# Mutations in an Antibody Fv Against a CsbD-like Protein

The target was a CsbD-like domain-containing protein from Ferrovibrio.

Target sequence: MPSWDRIEGNWKQFTGKVQERWGELTNDDLDIIAGRREQLVGKIQERYGIVTDQAERQVAAWMNDLVDADSRARPKPSKH

Starting Fv, numbered sequentially along each chain: VH: QVQLQESGPGLVKPSQTLSLTCSFSGFSLSLSEFGIGWIRQPSGKGLEWLAYILGIGSKRYNPSLKSRLTISKDTSKNQVSLKITSVTAADTAVYFCARRRRRTFDYWGQGTLVTVSS VL: DIQMTQSTSSLSASVGDRVTITCRASQRIFHGLAWYQQKPGKAVKLLIYYASRLQSGVPSRFSGSGSGTDYTLTISSLQQEDFATYFCQQTSSGTPTFGQGTKLEIK

Predicted complex (target, then binder):
Amino acid sequence: MPSWDRIEGNWKQFTGKVQERWGELTNDDLDIIAGRREQLVGKIQERYGIVTDQAERQVAAWMNDLVDADSRARPKPSKH
Amino acid sequence: QVQLQESGPGLVKPSQTLSLTCSFSGFSLSLSEFGIGWIRQPSGKGLEWLAYILGIGSKRYNPSLKSRLTISKDTSKNQVSLKITSVTAADTAVYFCARRRRRTFDYWGQGTLVTVSS
Amino acid sequence: DIQMTQSTSSLSASVGDRVTITCRASQRIFHGLAWYQQKPGKAVKLLIYYASRLQSGVPSRFSGSGSGTDYTLTISSLQQEDFATYFCQQTSSGTPTFGQGTKLEIK
Repeated sequence: MPSWDRIEGNWKQFTGKVQERWGELTNDDLDIIAGRREQLVGKIQERYGIVTDQAERQVAAWMNDLVDADSRARPKPSKH
Repeated sequence: QVQLQESGPGLVKPSQTLSLTCSFSGFSLSLSEFGIGWIRQPSGKGLEWLAYILGIGSKRYNPSLKSRLTISKDTSKNQVSLKITSVTAADTAVYFCARRRRRTFDYWGQGTLVTVSS
Repeated sequence: DIQMTQSTSSLSASVGDRVTITCRASQRIFHGLAWYQQKPGKAVKLLIYYASRLQSGVPSRFSGSGSGTDYTLTISSLQQEDFATYFCQQTSSGTPTFGQGTKLEIK
């Protein structure tokens, strides 16, 4: 499960996925966010006009989807 | 195939409320990536954005018109409605609805003319 | 509000010409720009999004470029069907605004 520290440290690798999930975020928004969770939540609230709890739930769900996709992309260790 | 169709009254008297409906097909507003916007064009003039509504229910209005505008959606009918109160001759225009995606309007209806006249 | 200015309202050209249409924003818009084509009696068509990305189904003779406040739409070899009015729109804020339009006419 990637930690938020991993996302922040590799932010350039995640901006495309973030913008795919939240197409209302601008390129300037992504630069301002710079991989920080609270900034992402704040920009989602600003662009979508939703309350903090709803934005936090969206980010949490995206993180879970990101973990599932990352697990499928990694080579599986041998079981035998 | 994405399609959008505007419907409206054609003629509205001054001071009345203009009601417009956008019926669409080929996509669903239940997907968070889509929205519906309304844009108008007075004869021989440019495009003026009025409002949009996102699939998650968030709404935005042109600040210069905000007090007169109401946008809403009916997900069971694949429709989005726009109301403009207290109309004047300045509201005479062709009204377009369009799908919002990636902060742009990627598919447009053909437009419907609304004339405000006594 | 971000104001969008298309300083040229009308432009004359011939089939085969290279045509450039410009759009200027009142503040930096960070590649948040779209281009649209409008013909009488037809639905408005999105050509370019994110300043330079070609919308699906749009011919490759159309391209977009620019940064900061200055953006351009280029038609590399003008075709008969390209005579139309072209609008830019900033997509950098939650309040979309359009340029006034540039009408491309037969010379």

All structures and outcomes described here were computed, and none was measured in an experiment.

## Heavy arginine 100 to leucine

The first variant changed heavy arginine 100, in CDR-H3, to leucine. On this prediction, the mutation would make binding much weaker. Heavy Arg100 had formed a salt bridge with Glu24, in a loop of the target. Leucine had no charge to offer that carboxylate, and the variant could not be placed reliably on the target. The starting design remained the current lead.

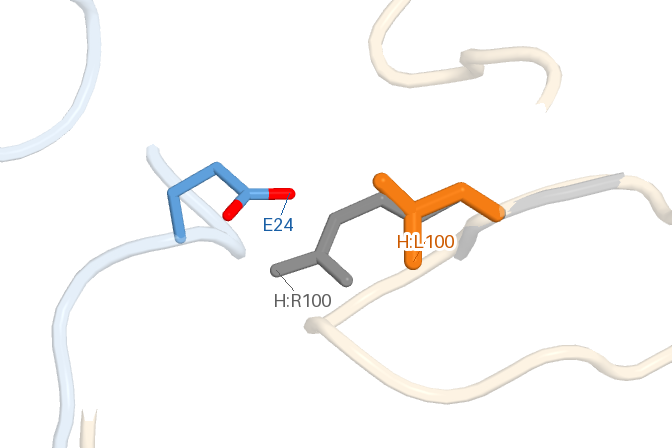
Heavy arginine 100 (gray) to leucine (orange), laid onto the earlier design's pose, with target Glu24 (blue). The close-ups each come from a single predicted structure, whose polar contacts are dashed; the text goes by what most predictions agree on, which may be fewer bonds.

## Heavy serine 32 to glycine

With heavy serine 32 changed to glycine in CDR-H1, the target was predicted to be engaged less well than by the current lead. The serine had only grazed target Arg21, yet the variant's position on the target became uncertain. So slight a contact did not explain the loss, although glycine may have loosened the loop. Serine was kept.

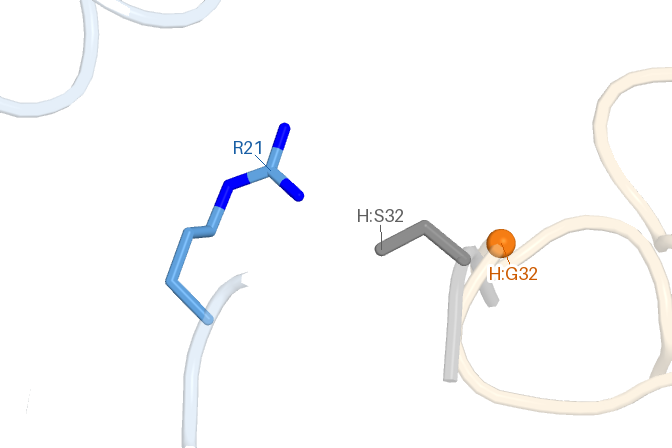
Heavy serine 32 to glycine, beside target Arg21.

## Heavy arginine 100 to isoleucine

Changing heavy arginine 100 to isoleucine lowered this binder's predicted affinity sharply. The salt bridge to target Glu24 was lost, and no dependable binding arrangement emerged. Isoleucine, branched closer to the backbone than leucine, was rejected too, which suggested that the shape of the hydrocarbon mattered less than the missing charge.

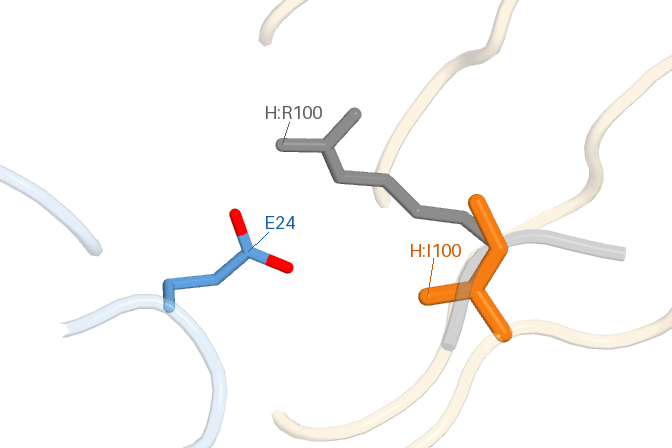
Heavy arginine 100 to isoleucine, beside target Glu24.

## Light phenylalanine 30 to lysine

When light phenylalanine 30, in CDR-L1, was mutated to lysine, binding was predicted to improve. The aromatic ring had rested against target Asp28, on an acidic stretch of helix. Light Lys30 instead formed a salt bridge with target Asp31, packed against target Asn27 and made a backbone hydrogen bond to that residue. A flexible cation probably suited this polar surface better than a nonpolar ring. The variant became the current lead.

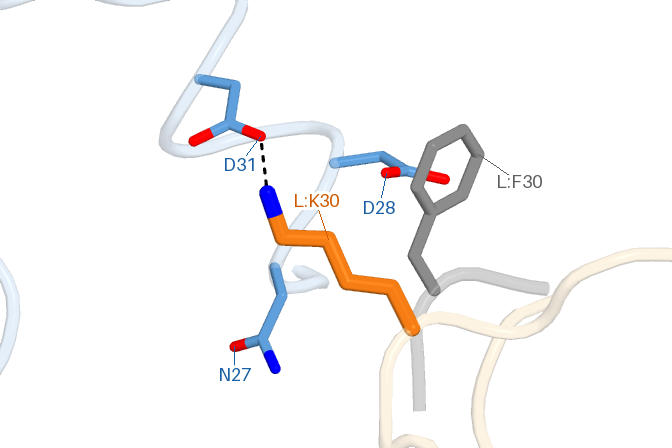
Light phenylalanine 30 to lysine, with target Asn27, Asp28 and Asp31.

## Heavy arginine 100 to leucine, alongside light Lys30

The mutation of heavy arginine 100 to leucine was repeated in the new background. Against the target, the modelled variant performed far worse than the current lead. Again the bridge to target Glu24 disappeared and the complex was poorly defined. The ion pair at light Lys30 apparently could not stand in for it, and arginine stayed.

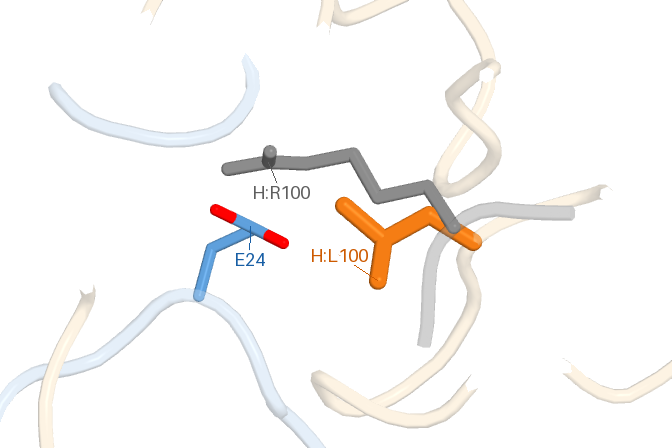
Heavy arginine 100 to leucine, near target Glu24.

## Heavy arginine 100 to phenylalanine

Next came heavy arginine 100 to phenylalanine, which greatly worsened computed binding. The salt bridge with target Glu24 gave way to an uncertain placement of the whole Fv. Phenylalanine supplied bulk and a flat surface but no positive charge or side-chain hydrogen-bond donor, so size alone seemed insufficient. The mutation was dropped.

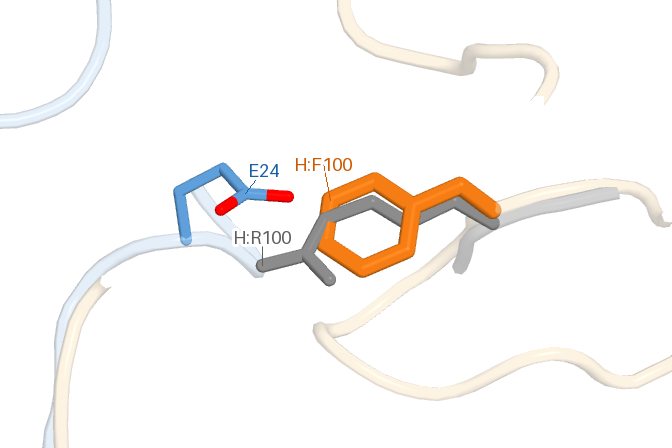
Heavy arginine 100 to phenylalanine, laid onto the earlier design's pose, with target Glu24.

## Heavy arginine 60 to lysine

On this prediction, changing heavy arginine 60 to lysine in CDR-H2 would make little difference to binding. The arginine had donated a hydrogen bond to the backbone of target Glu46, whereas the shorter lysine found no lasting partner. That bond therefore appeared dispensable, at least with the positive charge preserved. The current lead was unchanged.

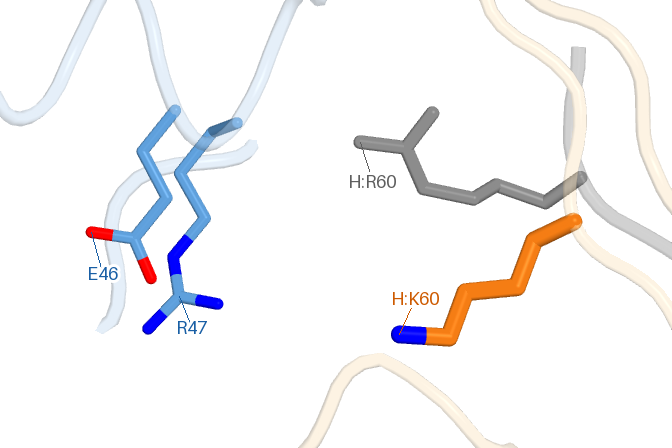
Heavy arginine 60 to lysine, with target Glu46 and Arg47.

## Heavy arginine 102 to threonine

With heavy arginine 102 changed to threonine in CDR-H3, the modelled Fv engaged the target less well than the current lead did. Arginine had only brushed target Gly23, while threonine packed against it, so the contacts did not account for the decline. The arginine, which was retained, may have contributed through its charge or its influence on loop shape.

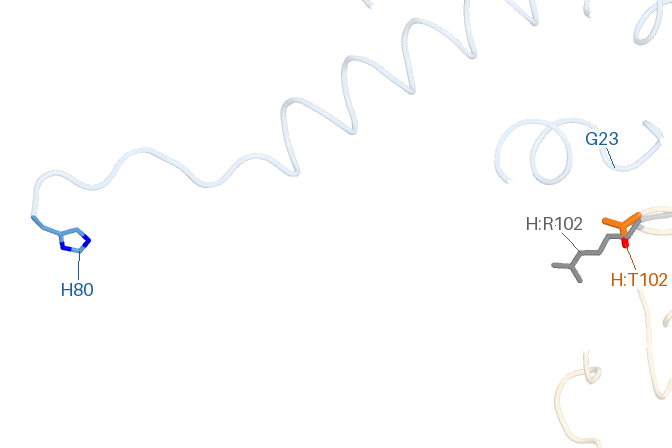
Heavy arginine 102 to threonine, with target Gly23 and His80.

## Light histidine 31 to asparagine

Changing light histidine 31 to asparagine in CDR-L1 kept predicted affinity about the same. Both residues made only glancing contact with target Asn27, consistent with a peripheral position where one polar side chain could replace another. Histidine stayed in the current lead.

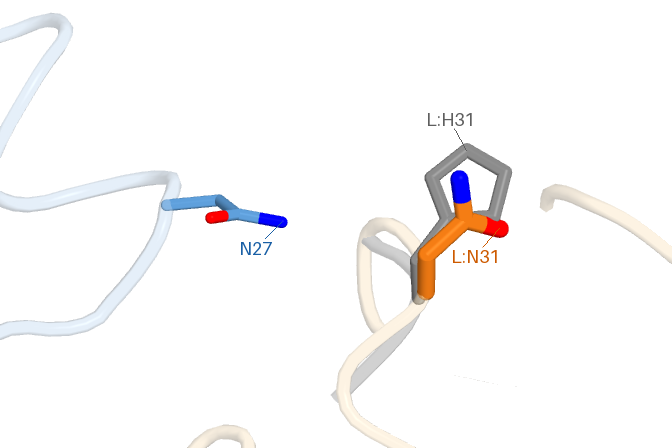
Light histidine 31 to asparagine, beside target Asn27.

## Heavy arginine 103 to glycine

When heavy arginine 103, in CDR-H3, was mutated to glycine, binding was expected to weaken. The arginine had hydrogen-bonded to the backbone of target Gly23 and Leu25 and lain against target Glu24 and Thr26. Glycine scarcely reached Gly23 and Glu24. Removing the long side chain probably cost both the polar grip on this loop and the packing along it, and the variant was set aside.

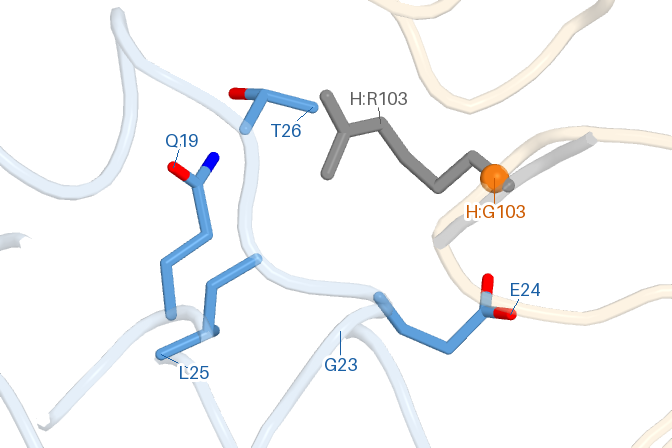
Heavy arginine 103 to glycine, with target Gln19 and Gly23 through Thr26.

## Heavy serine 58 to histidine

Against the target, the variant changing heavy serine 58 to histidine in CDR-H2 was predicted to perform better than the current lead. Serine had hydrogen-bonded to the backbone of target Tyr48 in the starting design, but by now merely skirted target Arg47, Tyr48 and Gly49. Histidine packed against Tyr48 and Gly49, its ring plausibly filling space that serine left open. Heavy Arg60 also came near the similarly charged target Arg47, a possible cost. The variant became the current lead, carrying heavy His58 and light Lys30.

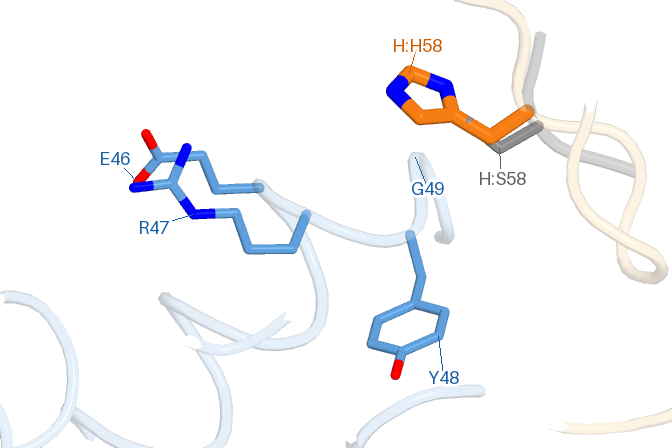
Heavy serine 58 to histidine, with target Glu46 through Gly49.

## Heavy arginine 103 to asparagine

The next mutation was heavy arginine 103 to asparagine, which severely worsened predicted binding. Asparagine hydrogen-bonded to the backbone of target Gly23 and Glu24 and still packed against Glu24, but lacked arginine's contacts with target Leu25 and Thr26. Elsewhere, light Lys30 gained packing against target Asp31, and light Ser92 a hydrogen bond to target Asp28. These did not compensate, suggesting, as glycine had, that arginine's reach and charge mattered. Arginine was kept.

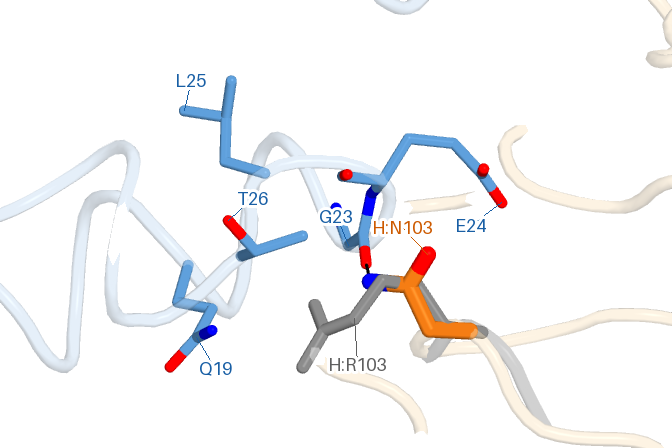
Heavy arginine 103 to asparagine, with target Gln19 and Gly23 through Thr26.

## Heavy arginine 100 to glycine

On this prediction, changing heavy arginine 100 to glycine would make binding far weaker. With the bridge to target Glu24 gone, the Fv had no convincing position, and the variant was discarded. Because glycine added no bulk, crowding by hydrophobic side chains was an unlikely common cause of the losses here. The missing ion pair fitted them all.

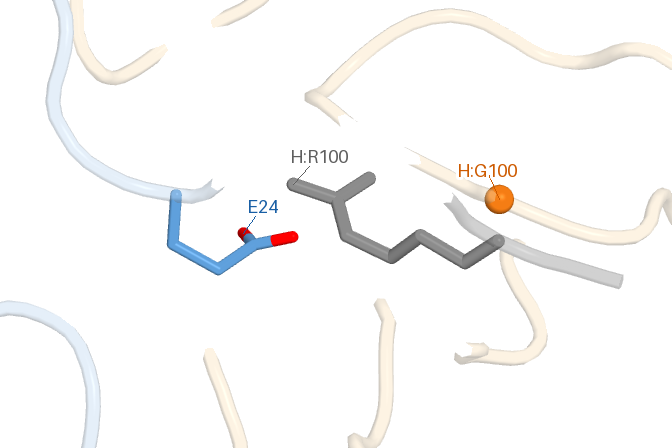
Heavy arginine 100 to glycine, beside target Glu24.

## Light histidine 31 to asparagine, alongside heavy His58

With light histidine 31 again changed to asparagine, the target was predicted to be engaged about as well as by the current lead. Contact with target Asn27 remained marginal before and after. The exchange was thus tolerated in both backgrounds, but it was not carried forward.

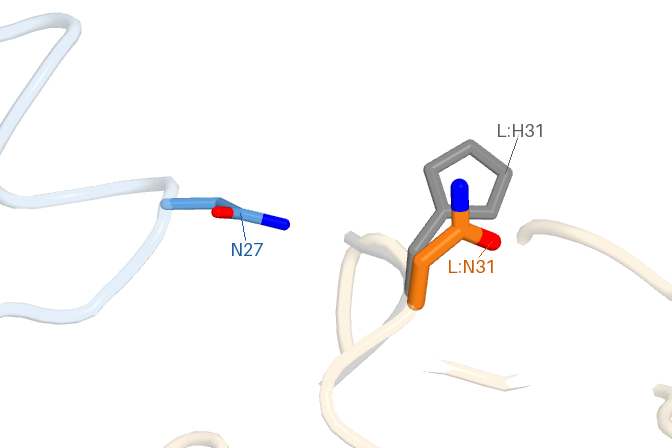
Light histidine 31 to asparagine, near target Asn27.

## Light glycine 94 to aspartate

Changing light glycine 94 to aspartate in CDR-L3 raised the binder's predicted affinity. Glycine had hardly touched target Arg47, whereas aspartate formed a salt bridge with it, despite lying near the negative charge of target Glu24.

The neighbouring contacts rearranged. Heavy Arg103 traded its hydrogen bonds to the backbone of target Gly23 and Leu25 for one to the backbone of Glu24 and a salt bridge with that residue. It also came close to target Arg47, while heavy Arg60 no longer did. The resulting cluster of alternating charges probably offered more attraction than repulsion. Light Asp94 joined the current lead.

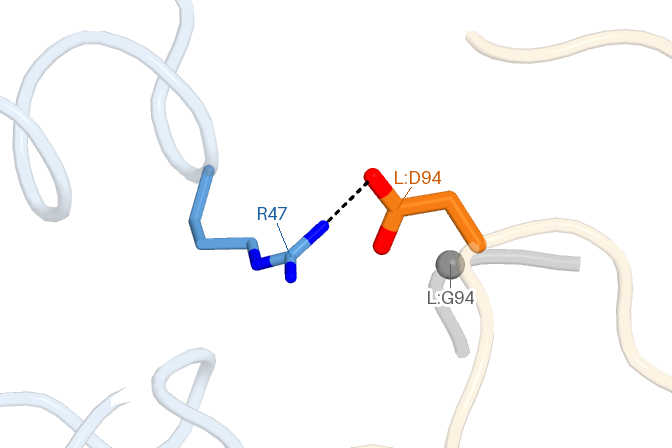
Light glycine 94 to aspartate, beside target Arg47.

## Heavy isoleucine 56 to aspartate

When heavy isoleucine 56, in CDR-H2, was mutated to aspartate, binding was predicted to weaken greatly. Both residues packed against target Ile50, so the difference probably lay in the chemistry of the contact. Isoleucine met hydrocarbon with hydrocarbon, whereas a carboxylate would have had to shed water with no countercharge in return. Isoleucine was retained.

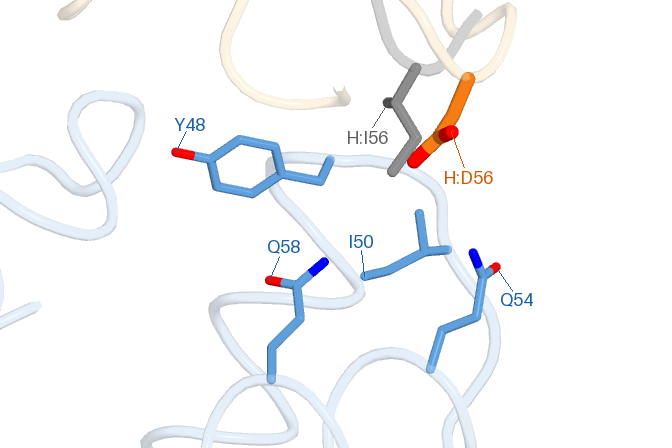
Heavy isoleucine 56 to aspartate, with target Tyr48, Ile50, Gln54 and Gln58.

## Light aspartate 94 to tyrosine

Against the target, the variant changing light aspartate 94 to tyrosine was predicted to perform far worse than the current lead. Tyrosine replaced the salt bridge to target Arg47 with a hydrogen bond, bonded to the backbone of target Glu24, and packed against target Thr26 and Arg47.

The Fv also shifted. Heavy Arg103 regained its bonds to the backbone of target Gly23 and Leu25, and light Tyr50 bonded to the backbone of target Gln19. However, heavy Leu54 lost its packing against target Glu24 and Tyr48, and heavy Ile56 parted from target Ile50. The new contacts apparently could not repay the lost ion pair and CDR-H2 packing, and aspartate stayed.

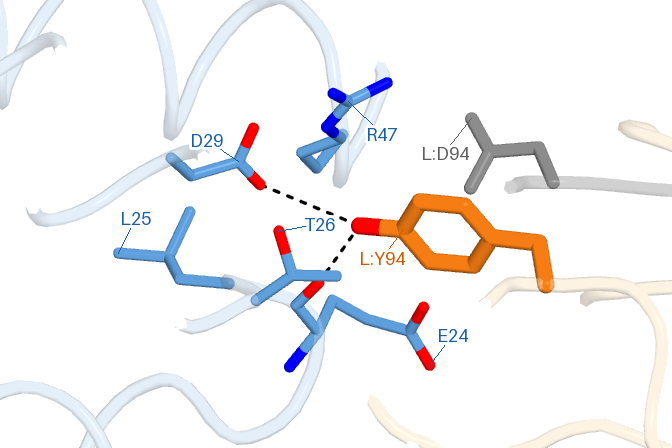
Light aspartate 94 to tyrosine, with target Glu24, Leu25, Thr26, Asp29 and Arg47.

## The final design and the target's preferences

The best design combined light phenylalanine 30 to lysine, heavy serine 58 to histidine and light glycine 94 to aspartate. It was predicted to bind far better than the starting Fv, and its interface was modelled with moderate confidence.

Final sequence: VH: QVQLQESGPGLVKPSQTLSLTCSFSGFSLSLSEFGIGWIRQPSGKGLEWLAYILGIGHKRYNPSLKSRLTISKDTSKNQVSLKITSVTAADTAVYFCARRRRRTFDYWGQGTLVTVSS VL: DIQMTQSTSSLSASVGDRVTITCRASQRIKHGLAWYQQKPGKAVKLLIYYASRLQSGVPSRFSGSGSGTDYTLTISSLQQEDFATYFCQQTSSDTPTFGQGTKLEIK

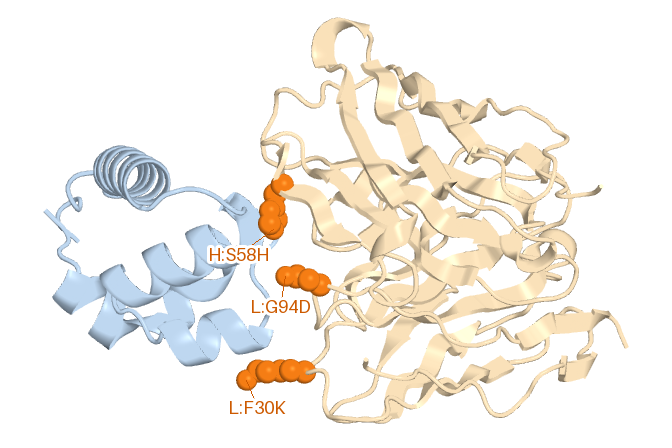
The final complex, with the target pale blue, the binder pale orange and the side chains that differ from the start as orange spheres.

The predictions favored long, positive side chains facing the target loop around Glu24. Heavy Arg100 tolerated none of the replacements tried, and arginine was also preferred at heavy positions 102 and 103. Complementary charges helped on the light chain too, with Lys30 facing target Asp31 and Asp94 facing target Arg47.

Along target Tyr48 to Ile50, the predictions favored close packing from CDR-H2, supplied by the ring of heavy His58 and by nonpolar heavy Ile56 and Leu54, although Leu54 was never varied. Heavy position 60 and light position 31 each accepted a similar residue without predicted gain.

They argued against removing the CDR-H3 charges, placing a carboxylate against target Ile50, putting glycine at heavy position 32, or replacing light Asp94 with a bulky neutral ring. Additional hydrogen bonds did not rescue variants that gave up a well-placed charge and existing packing.